# Reshaping a nanobody against a DUF2283 protein

The starting design is a 114-residue nanobody that sits against the strands and an adjoining loop of a DUF2283 domain-containing protein from the Bacteroidota/Chlorobiota group. All structures and binding effects here are computed, and would need experiments to confirm them.

Target: MKFNYDKETDALYINFIDEPGVDSFEMAPDYIVDVDATGRVLGLEVLNVKKKFNFDSIIFNSLPVKDVQFVGQPI

Starting nanobody: QVQLVESGGGLVQAGGSLRLSCAASGSSGSISDAGWYRQAPGKQRELVAAITTSGTLYYADSVKGRFTLSRDNAKNTVYLQMNSLKPEDTAVYYCNVKMGLRYWGQGTQVTVSS

Computed backbone of the complex, before any changes:
Amino acid sequence: MKFNYDKETDALYINFIDEPGVDSFEMAPDYIVDVDATGRVLGLEVLNVKKKFNFDSIIFNSLPVKDVQFVGQPI
Amino acid sequence: QVQLVESGGGLVQAGGSLRLSCAASGSSGSISDAGWYRQAPGKQRELVAAITTSGTLYYADSVKGRFTLSRDNAKNTVYLQMNSLKPEDTAVYYCNVKMGLRYWGQGTQVTVSS
């Protein structure tokens, strides 16, 4: 699972599945679902992120992750 | 509103080359992923080449080694370089890009004569 933040558009993309997409739809204001040809959800894009979320910390509770990597420049 | 402008299609002899372009406009964002799809008469639309948000490249087996997908992020443009074209490559080619929402081009005809 990858989190990608675009500072130019203030958008966060959460990628669940790394496959080519074919369609998208806004499931709620500022929340866009991306899907493949079979209707499988590939990811979620959130717009206007700085107004919605605090990025000072991320808390994982019981998340079965084996490794966490920070790539690129720190904020 | 994002708008896609496709170009570079046309008629070419077998063994020839074409370069398709898909330029996105109307947004301050960048293309996050993109791909090219094609549909021949009487067939379903098929993936030709794509680059995912993670940067993973996909090519259909029928085009590997002949087609190259690339992009110019400064121009918000995606390209498909098509070399060693065959009559079987004849189709309408569509670009698909993600810039927040996902958008389809109107399609460009590629016709490869024997």

Numbering runs sequentially along each chain, without an antibody scheme. The nanobody's CDR2 meets the target's Asp18–Pro20 loop, while its framework residues Tyr37 and Trp104 hydrogen-bond to the backbone just beyond. CDR3 lies across the strands, where its Lys98 and Arg102 form salt bridges with target Glu45 and Asp34, respectively. Every replacement is made in the nanobody, on the best design so far, the current lead.

## Leucine 101 to phenylalanine, arginine 102 to serine

Grafting Phe101 and Ser102 onto the starting design greatly loosens its predicted grip. In CDR3, Leu101 rests on target Ile32, while Arg102 adds to its salt bridge by lying along target Gly21–Asp23 and hydrogen-bonding to Gly21 and Ser24. The variant has no reliable placement. Serine lacks arginine's reach and charge, a plausible cause, though phenylalanine may contribute.

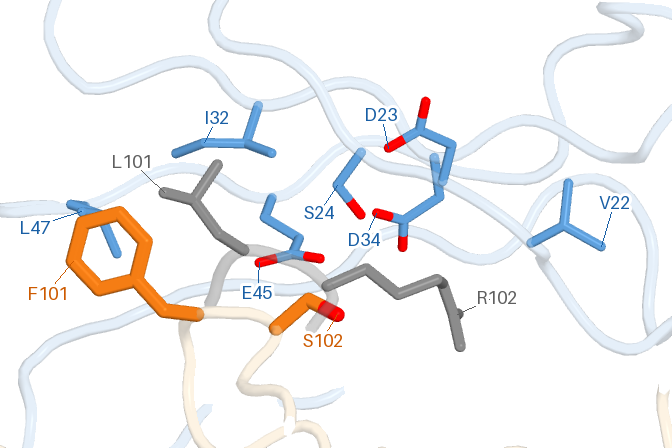
Arginine 102 to serine and leucine 101 to phenylalanine near target Asp23, Ile32 and Asp34, with old side chains gray, new ones orange and target residues blue. The close-ups each come from a single predicted structure, whose polar contacts are dashed; some don't hold up in repeat predictions, and the text doesn't count them.

## Serine 54 to aspartate, lysine 98 to asparagine

With Asp54 and Asn98, the binder ends up binding far worse in the model. Ser54 in CDR2 hydrogen-bonds to target Lys2 and Asp18, and Lys98 lies against target Tyr13 and Asp34 while pairing with Glu45. No convincing pose emerges, perhaps because the design loses a salt bridge and brings negative charge near Asp18.

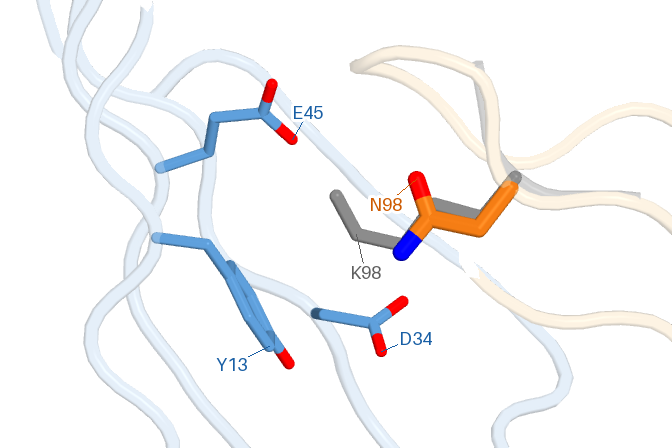
Lysine 98 to asparagine, laid onto the earlier pose, with target Tyr13, Asp34 and Glu45.

## Serine 54 to histidine, asparagine 96 to threonine

On this prediction, His54 and Thr96 would make binding weaker. Asn96 in CDR3 hydrogen-bonds to the backbone of target Val22, which the shorter threonine may not reach, and histidine could crowd serine's place between target Lys2 and Asp18. The placement is too uncertain to tell.

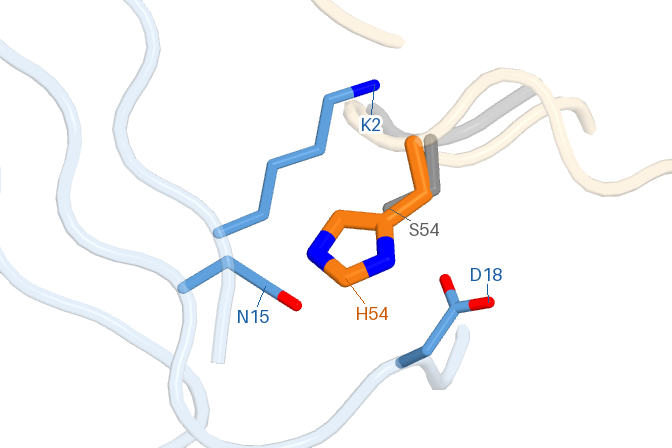
Serine 54 to histidine, with target Lys2, Asn15 and Asp18.

## Threonine 53 to serine, glycine 100 to glutamine

Adding Ser53 and Gln100 improves the predicted grip. In CDR2, serine keeps threonine's contact with target Tyr13. In CDR3, Gly100 only grazes target Ile32 and Glu45, whereas glutamine extends to target Leu47. Filling that space seems the likelier benefit, although neither replacement is tested alone. This design becomes the current lead.

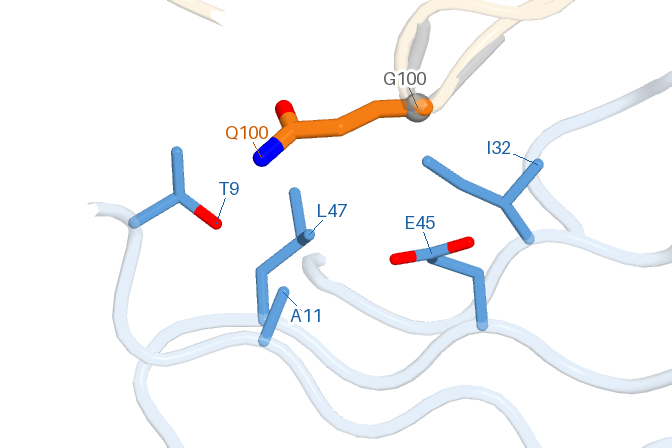
Glycine 100 to glutamine, with target Ile32, Glu45 and Leu47.

## Threonine 52 to lysine, asparagine 96 to proline

As for Lys52 and Pro96, the binder is expected to bind far worse. Thr52 in CDR2 nestles against the target's Asp18–Pro20 loop and hydrogen-bonds to Asp18. The variant finds no dependable position. Lysine may be too long for this spot, while proline cannot donate Asn96's hydrogen bond and may distort the base of CDR3.

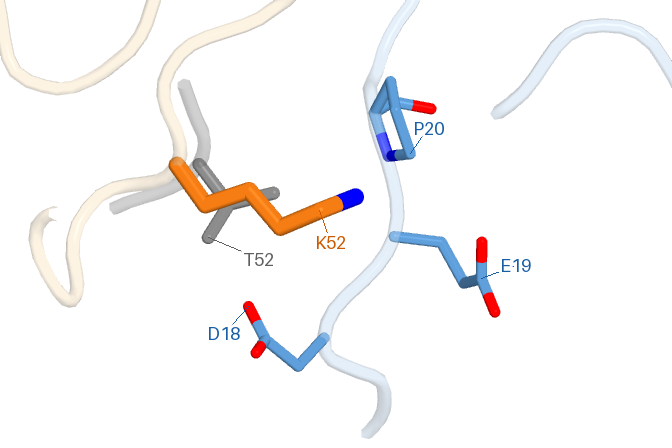
Threonine 52 to lysine, laid onto the earlier pose, with target Asp18, Glu19 and Pro20.

## Aspartate 33 to tyrosine, tyrosine 58 to threonine

The model suggests that Tyr33 and Thr58 would make binding much weaker, and the pose becomes uncertain. Asp33 in CDR1 sits near the like charge of target Asp34. Tyrosine removes that pairing but adds bulk. Tyr58 in CDR2 covers target Pro20 and hydrogen-bonds to the Asp18 backbone, and threonine is probably too short for either job.

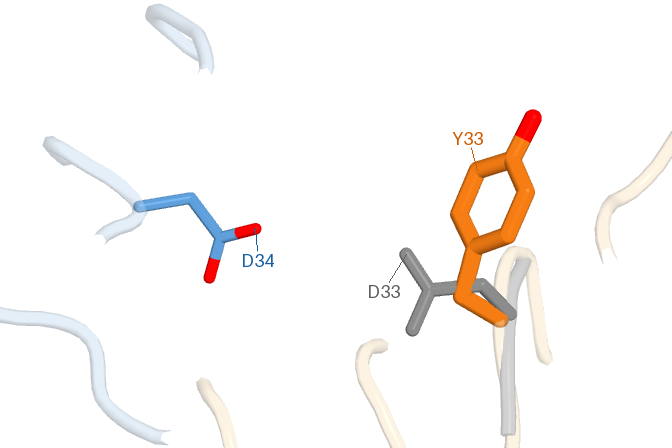
Aspartate 33 to tyrosine, laid onto the earlier pose, with target Asp34.

## Aspartate 33 to glutamate, leucine 101 to tryptophan

Putting Glu33 and Trp101 into the current lead tightens its computed grip. Glutamate leaves the like charge near target Asp34. Where leucine meets only target Ile32, tryptophan also spreads over Ser24, Phe25 and Glu26. That broad ring plausibly drives the gain, even as binder Ser54 stops leaning on target Lys2. Both replacements are carried forward.

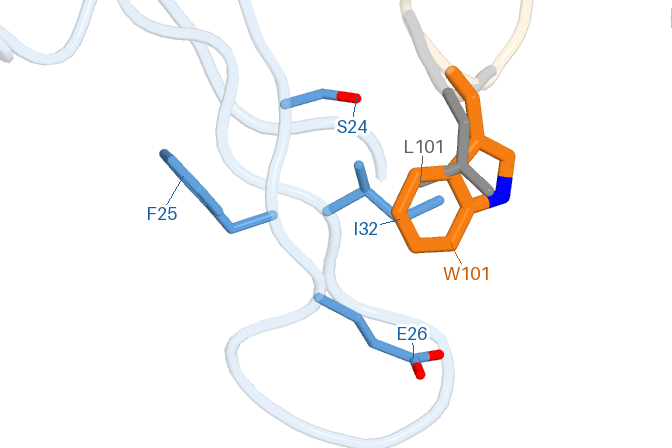
Leucine 101 to tryptophan, with target Ser24, Phe25, Glu26 and Ile32.

## Glycine 29 to leucine, tyrosine 58 to phenylalanine

With Leu29 and Phe58, the binder is predicted to bind better. Leucine in CDR1 settles against target Thr9, which glycine hardly reaches. Phenylalanine gives up tyrosine's hydrogen bond but keeps target Pro20 and adds Glu19, so the hydroxyl appears dispensable. Binder Arg102 also nestles closer to target Ser24 and Asp34. This design is now the current lead.

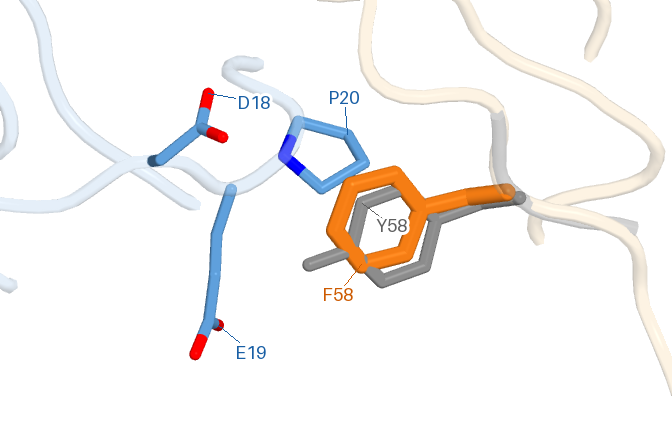
Tyrosine 58 to phenylalanine, with target Asp18, Glu19 and Pro20.

## Phenylalanine 58 to valine, arginine 102 to lysine

By this calculation, Val58 and Lys102 would make binding far weaker. No trustworthy arrangement is found. Valine offers less surface to target Glu19 and Pro20. Lysine keeps the positive charge for target Asp34 but lacks arginine's flat guanidinium group, which can donate hydrogen bonds in several directions.

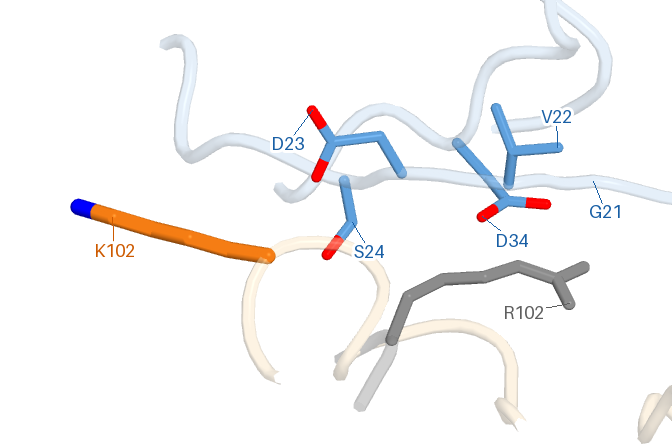
Arginine 102 to lysine, laid onto the earlier pose, with target Gly21–Ser24 and Asp34.

## Threonine 52 to arginine, serine 54 to glutamate

Grafting on Arg52 and Glu54 sharply loosens the modelled grip, leaving the placement unresolved. Thr52 hydrogen-bonds to target Asp18, while Ser54 now only skims target Lys2, Asn15 and Asp18. Arginine might complement the acidic loop and glutamate the lysine, but both may be too large here.

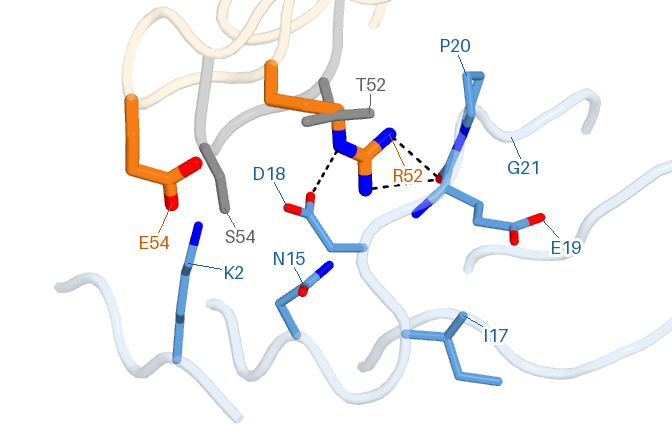
Threonine 52 to arginine and serine 54 to glutamate, with target Lys2, Asn15 and Ile17–Gly21.

## Threonine 52 to valine, arginine 102 to lysine

Given Val52 and Lys102, the binder ends up far worse in predicted binding, without a settled pose. Valine matches threonine's shape but has no hydroxyl for target Asp18. Lysine may again fail to reproduce Arg102's network, so this design cannot isolate the hydroxyl's worth.

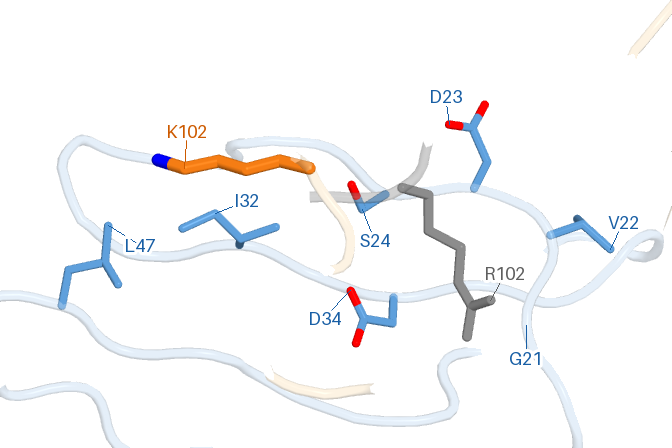
Arginine 102 to lysine, with target Gly21–Ser24, Ile32 and Asp34.

## Alanine 50 to lysine, phenylalanine 58 to aspartate

On this prediction, Lys50 and Asp58 would weaken binding greatly. Ala50 and Phe58, both in CDR2, give target Pro20 a nonpolar seat. The variant cannot be placed with confidence, plausibly because charged groups suit proline's ring poorly and aspartate also approaches the acidic Glu19.

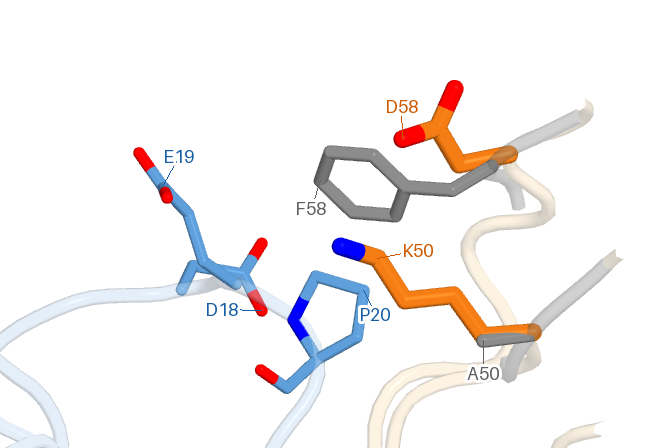
Alanine 50 to lysine and phenylalanine 58 to aspartate, laid onto the earlier pose, with target Asp18–Pro20.

## Leucine 29 to valine, glutamine 100 to glycine

Introducing Val29 and Gly100 loosens the predicted grip considerably. Valine still meets target Thr9. Gln100 lies against target Glu45 and Leu47 in the current lead, whereas glycine merely brushes Ile32 and Glu45. That lost packing is the visible change, though it may not explain so large a drop.

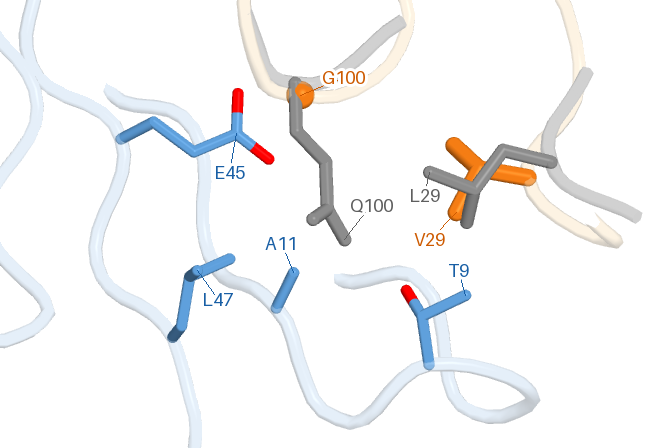
Glutamine 100 to glycine and leucine 29 to valine, with target Thr9, Ala11, Glu45 and Leu47.

## Phenylalanine 58 to arginine, arginine 102 to serine

As for Arg58 and Ser102, the binder fares far worse in computed binding, with no credible pose. Arginine replaces the ring over target Pro20 with a flexible, charged chain, and serine cannot make the salt bridge to target Asp34. Every design lacking Arg102 has fallen steeply, though always alongside another replacement.

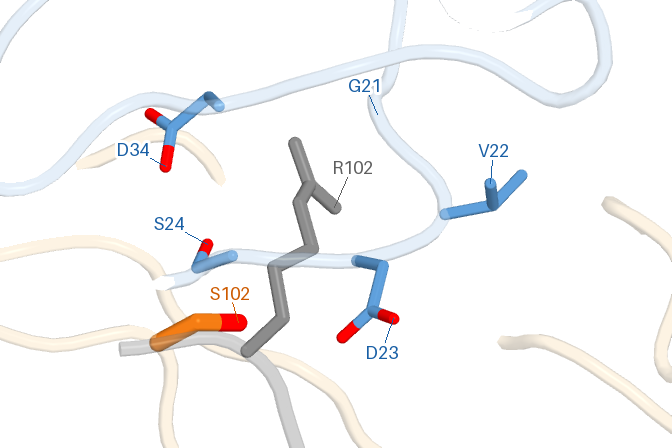
Arginine 102 to serine, with target Gly21–Ser24 and Asp34.

## Leucine 29 to arginine, phenylalanine 58 to tryptophan

The prediction is that Arg29 and Trp58 would make binding weaker. Arginine keeps target Thr9, adds Asp6 and forms a salt bridge with Glu45, while binder Glu33 and Ser54 gain hydrogen bonds. But tryptophan loses target Glu19 and scarcely reaches Pro20, and binder Arg102 sits less snugly against target Ser24 and Asp34. The lost packing apparently outweighs the new polar contacts.

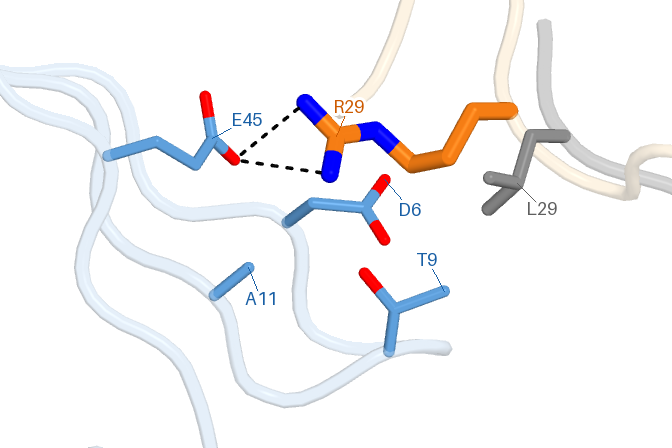
Leucine 29 to arginine, with target Asp6, Thr9, Ala11 and Glu45.

## Serine 54 to lysine, glutamine 100 to alanine

Placing Lys54 and Ala100 in the current lead greatly loosens its expected grip, and no firm pose results. Lysine brings bulk and like charge near target Lys2, where serine makes only slight contact. Alanine is probably too short to replace glutamine against target Glu45 and Leu47.

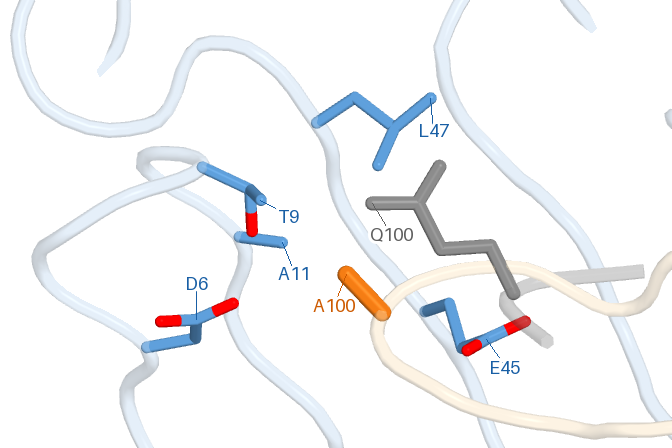
Glutamine 100 to alanine, with target Thr9, Glu45 and Leu47.

## Glutamine 100 to glycine, tryptophan 101 to phenylalanine

With Gly100 and Phe101, the binder ends up binding worse in the model. Glycine again gives up target Leu47. Phenylalanine retains target Phe25, Glu26 and Ile32 but loses Ser24. Binder Ser53 regains contact with target Tyr13, seemingly too little to offset the smaller CDR3 surface.

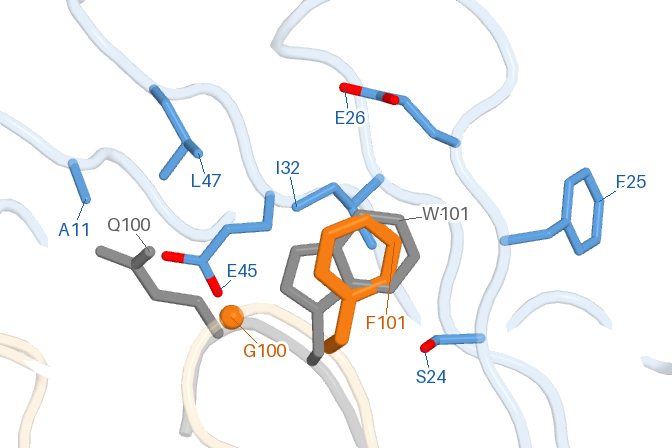
Tryptophan 101 to phenylalanine and glutamine 100 to glycine, with target Ser24–Glu26, Ile32, Glu45 and Leu47.

## The resulting design and what this target wants

The best design carries Leu29, Glu33, Ser53, Phe58, Gln100 and Trp101. It is predicted to bind far better than the start, with moderate confidence in its interface.

Final nanobody: QVQLVESGGGLVQAGGSLRLSCAASGSSLSISEAGWYRQAPGKQRELVAAITSSGTLFYADSVKGRFTLSRDNAKNTVYLQMNSLKPEDTAVYYCNVKMQWRYWGQGTQVTVSS

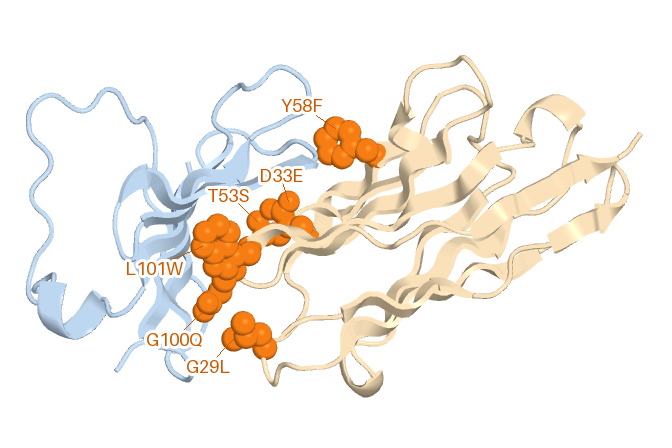
The whole final complex, with the target pale blue, the binder pale orange and side chains that differ from the start as orange spheres.

Because replacements come in pairs, individual preferences remain inferences. In CDR3, the predictions favor keeping Arg102 and Lys98 for target Asp34 and Glu45, with Asn96 bonding to the target's Val22 backbone alongside framework Trp104 and Tyr37 on the same stretch. They also favor added surface: glutamine at 100 to reach target Leu47, tryptophan at 101 across target Ser24–Glu26 and Ile32, and leucine at 29 in CDR1 against target Thr9.

At the target's Asp18–Pro20 loop, they favor compact hydroxyl-bearing residues, with binder Thr52 and Thr56 bonding to Asp18 and Ser54 staying small, while Ala50 and Phe58 seat Pro20. They disfavor bulky or charged newcomers at 50, 52 and 54, abandoning the six-membered aromatic ring at 58, shrinking 100, and replacing Arg102, even with lysine.